# Reading the interface of a minibinder and a DUF302 protein

The starting design is a 93-residue minibinder that rests mainly on its fourth helix against the target, a DUF302 domain-containing protein from Hymenobacter coccineus.

Target sequence: MGLLHTTAADLPHFVLAHAKVMAMVVRAESAAGARLRPVFEQFATNRAYAGITFVWLPAADAAPAGPLLTAPFFCTFAQGQLVYSDTLTTEQQVRGVLHALHAHG

Starting binder sequence: FELFLESLSDEDKIDFFILILEHNIEILENSDDVDPKIKKYYIKILRDRKDFLKKNAKKNKNPKEKKVFLQFLAVLFLELMRSIRKLIQKESQ

The two are predicted to dock like this:
Amino acid sequence: MGLLHTTAADLPHFVLAHAKVMAMVVRAESAAGARLRPVFEQFATNRAYAGITFVWLPAADAAPAGPLLTAPFFCTFAQGQLVYSDTLTTEQQVRGVLHALHAHG
Amino acid sequence: FELFLESLSDEDKIDFFILILEHNIEILENSDDVDPKIKKYYIKILRDRKDFLKKNAKKNKNPKEKKVFLQFLAVLFLELMRSIRKLIQKESQ
């Protein structure tokens, strides 16, 4: 499936259309975002996670004011419900959240 | 706090967030401890977020999509408040 680009307005569509969704909200200027984007893309193409839909959206669309969300903000959803959210800055953190979503039953 | 939010209707959640933002704006407006330039900047951020919530509360959306959207807005609201607190602490050091 790969990493899909979405908007704040369209995110609910993906959440309701798919069993498990992991979303990354990221500013263009974020150094951690630039580091984590390829990692997130790699997870999105990994067949081990085929049951998870991976999306990203620009922070400006979700949080338009000022320099907020300097670190990428992640949300996970299962069966149309929010399960987890936090700012994450390392691959280890992102992988941990991903594995928890994958195991969510 | 999260359990309390789950007990609220979609409109009540938005109204609750708006009240919190208005309260924080009032606190900043009445504060003598904060540099006027910093105060003005943060009040603008809080007002912009309030206007954003008011605008989005009036959108005509599919009920299931509206519930997901409001869950997403709630976690972003909490992260906004955390980020503002960090910025204020940094500027006061």

Along that helix, binder Val68, Phe72, Val75 and Leu76 cover a nonpolar target surface that includes Leu11, Val15, Val25 and Phe73. Binder Gln71 and Arg82 add polar contacts, and Ile45 reaches from helix 3 to target Leu68. Every structure and effect on binding described here is computed, not measured.

## Round 1

Binder Phe72 sits against target Leu11, Val25, Leu57 and Cys75. Is a variant changing phenylalanine 72 to valine predicted to outperform the starting design?

Result: No, it underperforms by a wide margin and is dropped. No reliable bound arrangement emerges. Valine is probably too short to fill the ring's place.

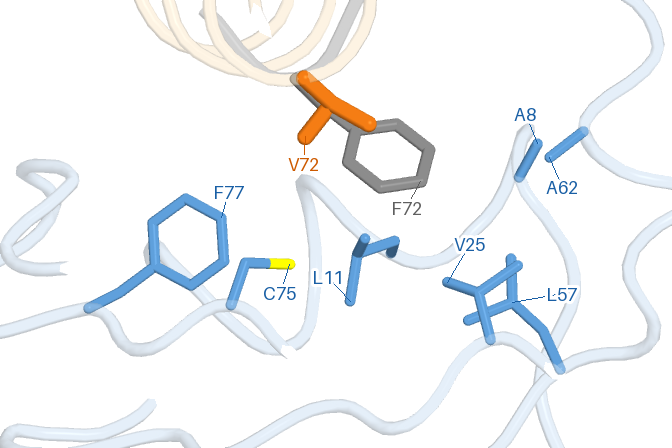
Phenylalanine 72 to valine, with the old side chain gray, the new one orange, and target residues including Leu11, Val25 and Cys75 blue. Only one of the repeated predictions is pictured each time, with dashes for its possible hydrogen bonds; the text counts only contacts that most of the models share.

## Round 2

Binder Glu79 touches target Phe73 and Thr87 near the like-charged Asp86, which forms a salt bridge with binder Arg82. True or false: mutating glutamate 79 to glutamine and arginine 82 to lysine changes predicted binding very little.

Result: True, and the starting design remains the current lead. Gln79 keeps both contacts without the charge, while Lys82 only grazes Asp86. Lost repulsion may offset lost attraction.

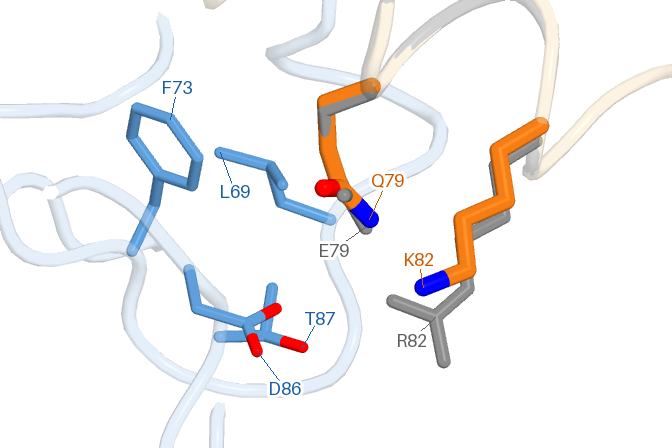
Glutamate 79 to glutamine and arginine 82 to lysine, with target Phe73, Asp86 and Thr87.

## Round 3

On helix 3, binder Arg49 brushes target Ala62, Ala63 and Pro64. What does arginine 49 to threonine do to the modelled strength of the complex?

Result: It strengthens it, and this variant becomes the current lead. Thr49 rests against target Ala65 and hydrogen-bonds to its backbone. Binder Phe52 and Leu80 gain contacts along the same stretch, although some others go, including the Arg82 salt bridge. A short polar side chain seems to suit this loop.

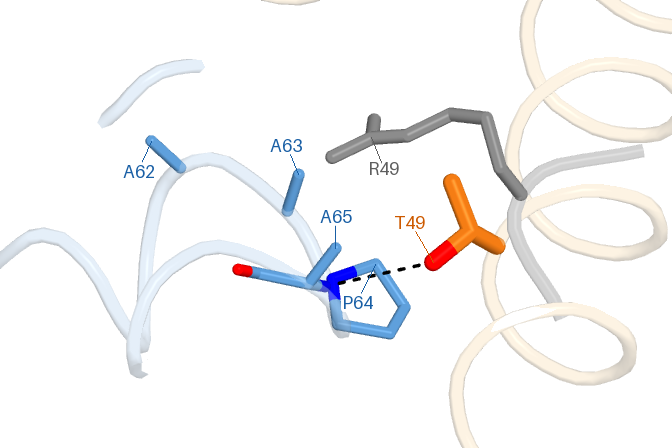
Arginine 49 to threonine, with target Ala62 through Ala65.

## Round 4

Binder Phe69 meets target Ala8 and Pro12, while binder Phe72 meets target Leu11, Val25 and Cys75. Is phenylalanine 69 to tyrosine, together with phenylalanine 72 to asparagine, expected to favor binding?

Result: No, the pair is strongly unfavorable and is discarded. The binder cannot be placed with confidence. A polar amide on the nonpolar patch is the likelier cause, but the two mutations are not separated.

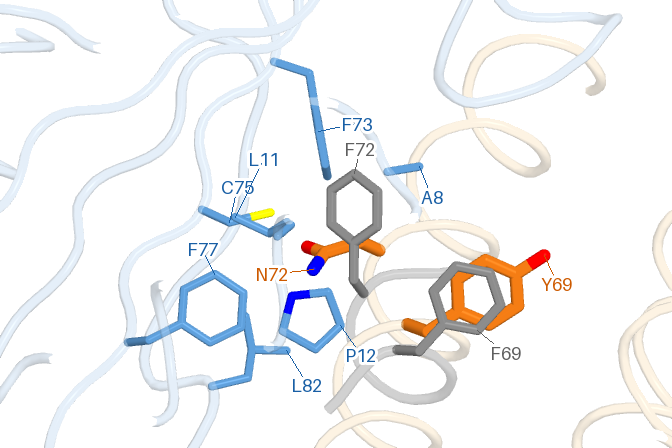
Phenylalanine 69 to tyrosine and phenylalanine 72 to asparagine, laid onto the earlier design's pose, with target Ala8, Leu11, Pro12 and Cys75.

## Round 5

Binder Ile45 touches target Ala65 and Leu68, and binder Leu87 also reaches Leu68. Does a variant with isoleucine 45 to leucine and leucine 87 to tryptophan outperform the current lead in predicted binding?

Result: No, they perform alike, so neither mutation is kept. Leu45 retains only Leu68, and Trp87 finds no lasting partner. Binder Tyr42 now meets target Leu68, perhaps compensating.

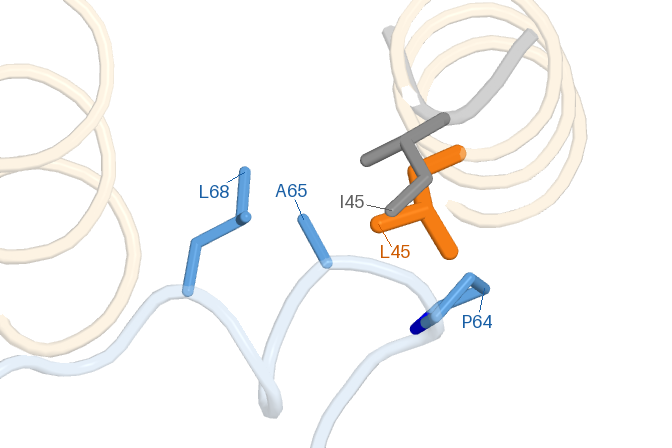
Isoleucine 45 to leucine, with target Pro64, Ala65 and Leu68.

## Round 6

Binder Ile45 still lies against target Ala65 and Leu68. True or false: isoleucine 45 to threonine makes little difference to computed binding.

Result: True, and the current lead stands. Thr45 keeps Ala65 but lets go of Leu68, suggesting that isoleucine's contact there contributes little.

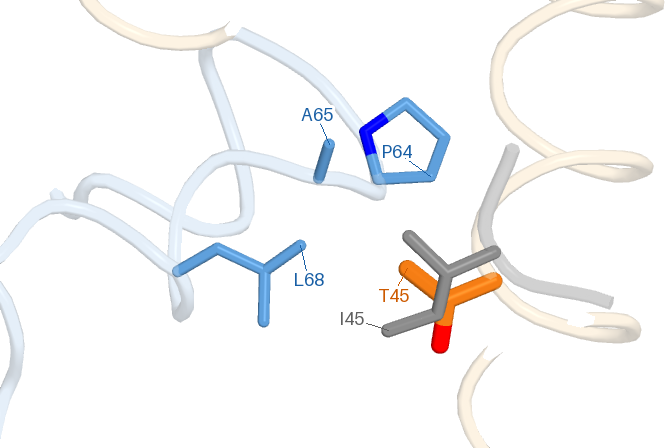
Isoleucine 45 to threonine, with target Pro64, Ala65 and Leu68.

## Round 7

On helix 4, binder Leu73 only skims target Ala62. What does leucine 73 to glutamine do to the predicted strength of the complex?

Result: Nothing notable, so leucine stays. Gln73 hydrogen-bonds to the Ala62 backbone, while binder Phe69 loses target Ala8 and Pro12. The new bond may do little more than replace one with water.

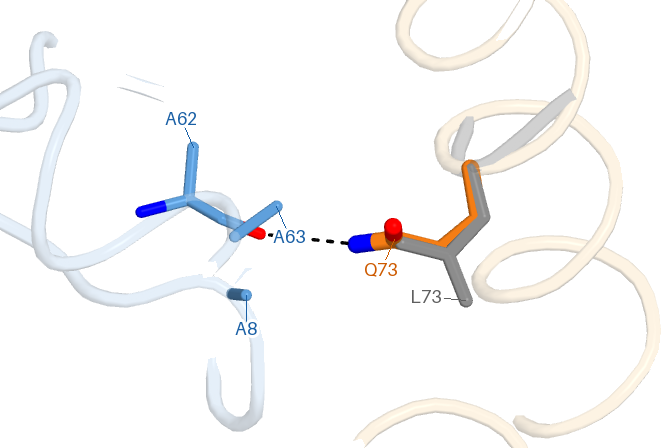
Leucine 73 to glutamine, with target Ala8, Ala62 and Ala63.

## Round 8

Binder Thr49 touches target Ala65 and hydrogen-bonds to its backbone. Could you say whether threonine 49 to aspartate is favorable for modelled binding?

Result: It is neutral, and threonine stays. Asp49 preserves both interactions and also meets target Pro64. Either short polar residue appears able to do the job.

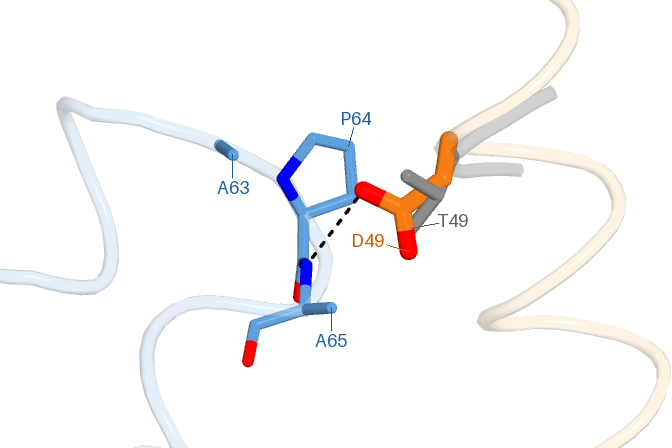
Threonine 49 to aspartate, with target Ala63, Pro64 and Ala65.

## Round 9

Binder Gln71 lies against target Leu82, hydrogen-bonding to its backbone and to target Gln81. Is the glutamine 71 to tyrosine variant predicted to outperform the current lead?

Result: No, it underperforms and is set aside. Tyr71 makes neither bond and hardly reaches Leu82. Glutamine's amide can both donate and accept hydrogen bonds, which probably suits this strand better than a bulky ring.

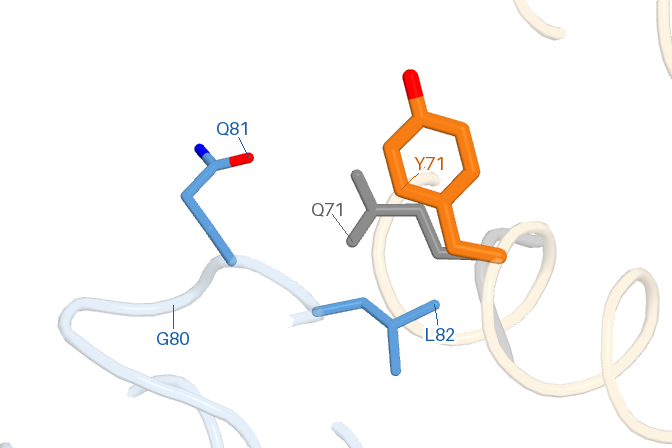
Glutamine 71 to tyrosine, with target Gly80, Gln81 and Leu82.

## Round 10

Binder Phe72 contacts target Leu11, Val25 and Cys75, and binder Leu80 contacts target Ala65, Gly66 and Leu69. True or false: phenylalanine 72 to tyrosine with leucine 80 to glutamine changes predicted binding very little.

Result: False; it deteriorates, and the pair is dropped. Tyr72 loses Val25, Gln80 keeps only Ala65, and binder Thr49 loses its hold on that alanine. Both mutations bring polar groups to nonpolar contacts, so either could be responsible.

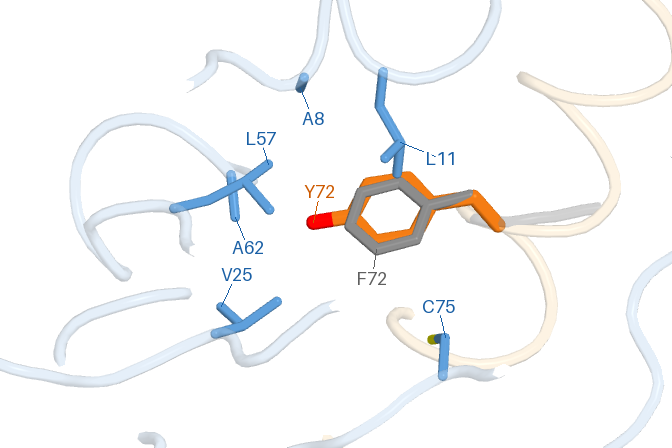
Phenylalanine 72 to tyrosine, with target Leu11, Val25 and Cys75.

## Round 11

In the current lead, which carries Thr49, binder Phe72 covers target Leu11, Val25 and Cys75. What does phenylalanine 72 to valine do to the computed strength of this complex?

Result: It weakens it, so phenylalanine stays. Val72 touches target Leu11 and Phe77 but misses Val25 and Cys75. Binder Phe69 also loses its contacts, and Gln71 its backbone bond. As in round 1, the site seems to need a larger nonpolar group.

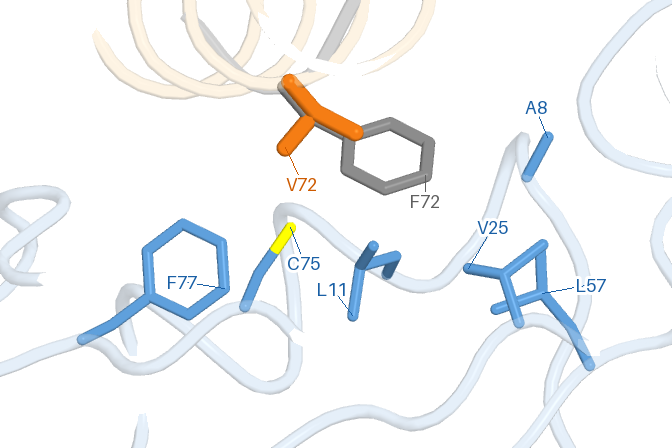
Phenylalanine 72 to valine, with target Leu11, Val25, Cys75 and Phe77.

## Round 12

On helix 4, binder Phe69 rests against target Ala8 and Pro12. Would you expect phenylalanine 69 to tryptophan to be favorable for binding?

Result: Yes, it is predicted to be favorable and joins the current lead. Trp69 itself only brushes those two residues. Elsewhere, binder Tyr42, Thr49 and Phe72 gain target Leu68, Pro64 and Ala62 respectively, while binder Leu87 loses Leu68. The binder may settle differently, but the contacts offer no clear explanation.

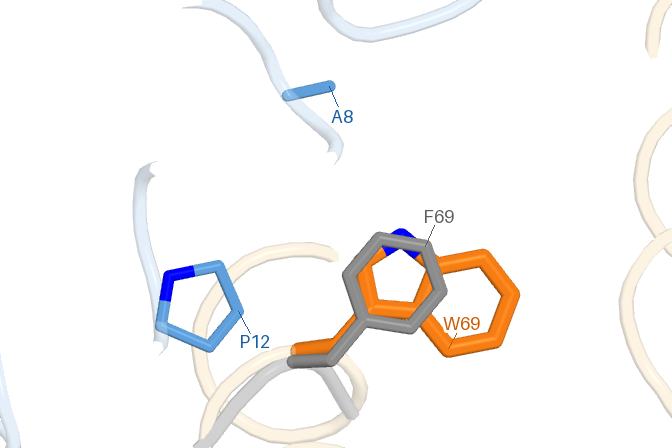
Phenylalanine 69 to tryptophan, with target Ala8 and Pro12.

## Round 13

On helix 3, binder Phe52 touches target Ala63 and Pro64. Does the phenylalanine 52 to tyrosine variant outperform the current lead in modelled binding?

Result: No, they perform alike, and the current lead is unchanged. Tyr52 loses Ala63 but keeps Pro64. Either ring can presumably lie against the proline.

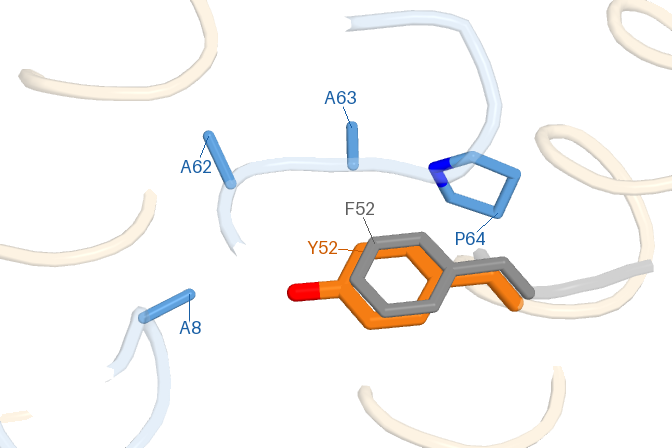
Phenylalanine 52 to tyrosine, with target Ala63 and Pro64.

## Round 14

On helix 4, binder Leu80 now nestles among target Ala65, Gly66, Leu68 and Leu69. True or false: leucine 80 to lysine has little effect on predicted binding.

Result: False; it deteriorates sharply, and leucine stays. Lys80 makes only glancing contacts, and binder Thr49 and Phe52 lose target Pro64 and Ala63 respectively. Burying a charge in this nonpolar stretch is probably costly.

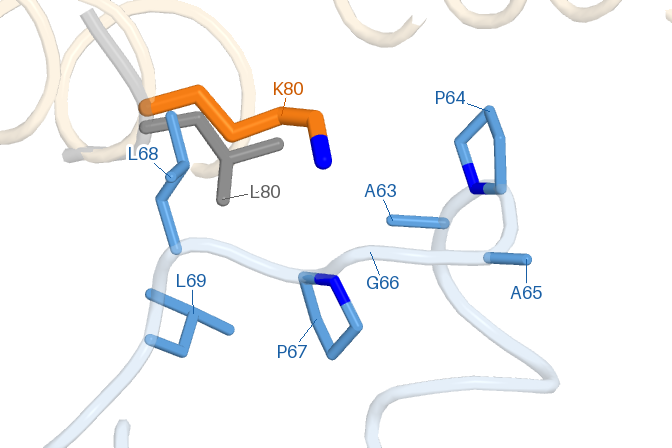
Leucine 80 to lysine, with target Ala63 through Leu69.

## Round 15

On helix 3, binder Leu46 is just within reach of target Ala65. What does leucine 46 to methionine do to the expected strength of the complex?

Result: It weakens it, and the mutation is not kept. Met46 has no consistent target contact, and binder Thr49 loses target Pro64. These small changes do not readily explain the decline.

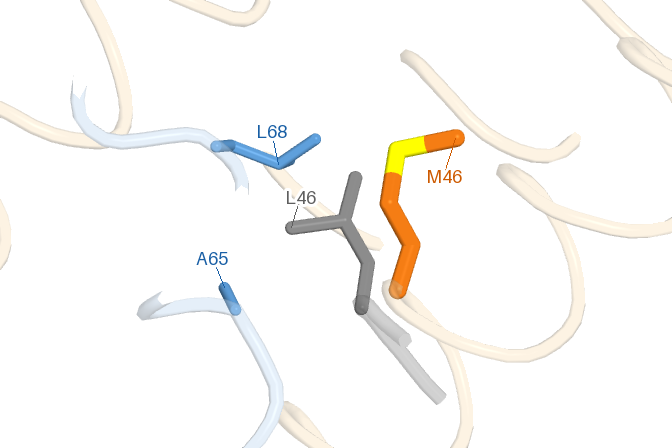
Leucine 46 to methionine, with target Ala65 and Leu68.

## Round 16

Binder Ile45 contacts target Ala65 and Leu68, and binder Phe52 contacts target Ala63 and Pro64. Is isoleucine 45 to arginine, combined with phenylalanine 52 to tyrosine, favorable for predicted binding?

Result: Yes, and both mutations are carried forward. Arg45 hydrogen-bonds to the backbone of target Pro64 and lies along Ala65, Pro67 and Leu68, while Tyr52 keeps Pro64. Target Leu68 gains binder Tyr41 and Leu46 as neighbors and loses its packing with Ser83 and Ile84. Because Tyr52 alone is neutral in round 13, arginine's long reach and hydrogen bond probably drive the gain, though the two mutations could cooperate.

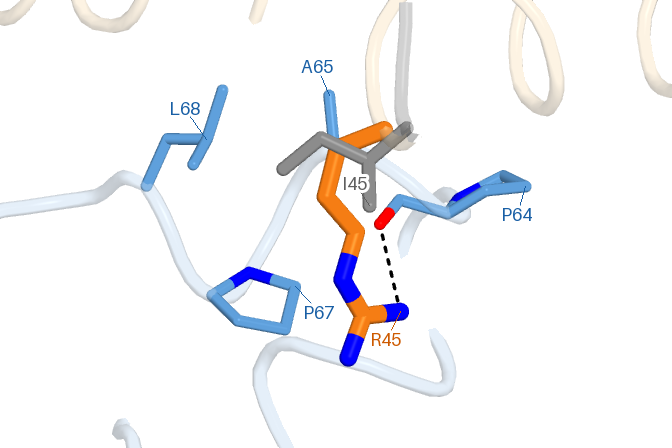
Isoleucine 45 to arginine, with target Pro64, Ala65, Pro67 and Leu68.

## The final design

The best design comes from round 16. It carries isoleucine 45 to arginine, arginine 49 to threonine, phenylalanine 52 to tyrosine and phenylalanine 69 to tryptophan. It is predicted to bind far better than the start, with a confidently modelled interface.

Final binder sequence: FELFLESLSDEDKIDFFILILEHNIEILENSDDVDPKIKKYYIKRLRDTKDYLKKNAKKNKNPKEKKVWLQFLAVLFLELMRSIRKLIQKESQ

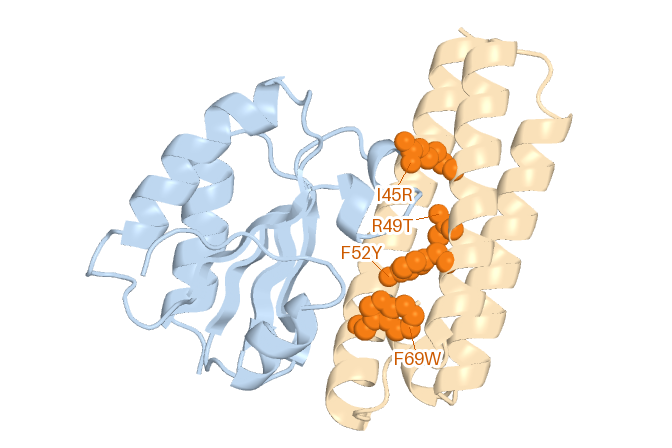
The whole final complex, with the target pale blue, the binder pale orange, and side chains that differ from the start as orange spheres.

## What this target wants from a binder

On binder helix 4, the predictions favor phenylalanine at 72 against target Leu11, Val25 and Cys75, and leucine at 80 against target Ala65, Leu68 and Leu69. Beside these nonpolar anchors, glutamine at 71 supplies hydrogen bonds to the target strand at Gln81 and Leu82. Tryptophan is preferred to phenylalanine at binder position 69, for unclear reasons.

On helix 3, they favor side chains that hydrogen-bond to the target backbone at Pro64 and Ala65: arginine at 45, tested only alongside Tyr52, and a short polar residue, threonine or aspartate, at 49. Phenylalanine and tyrosine serve about equally at 52.

The predictions argue against shrinking binder residue 72, or placing lysine at 80, tyrosine at 71 or methionine at 46. Polar replacements at 72 and glutamine at 80 also look risky, although they appear only in paired mutations.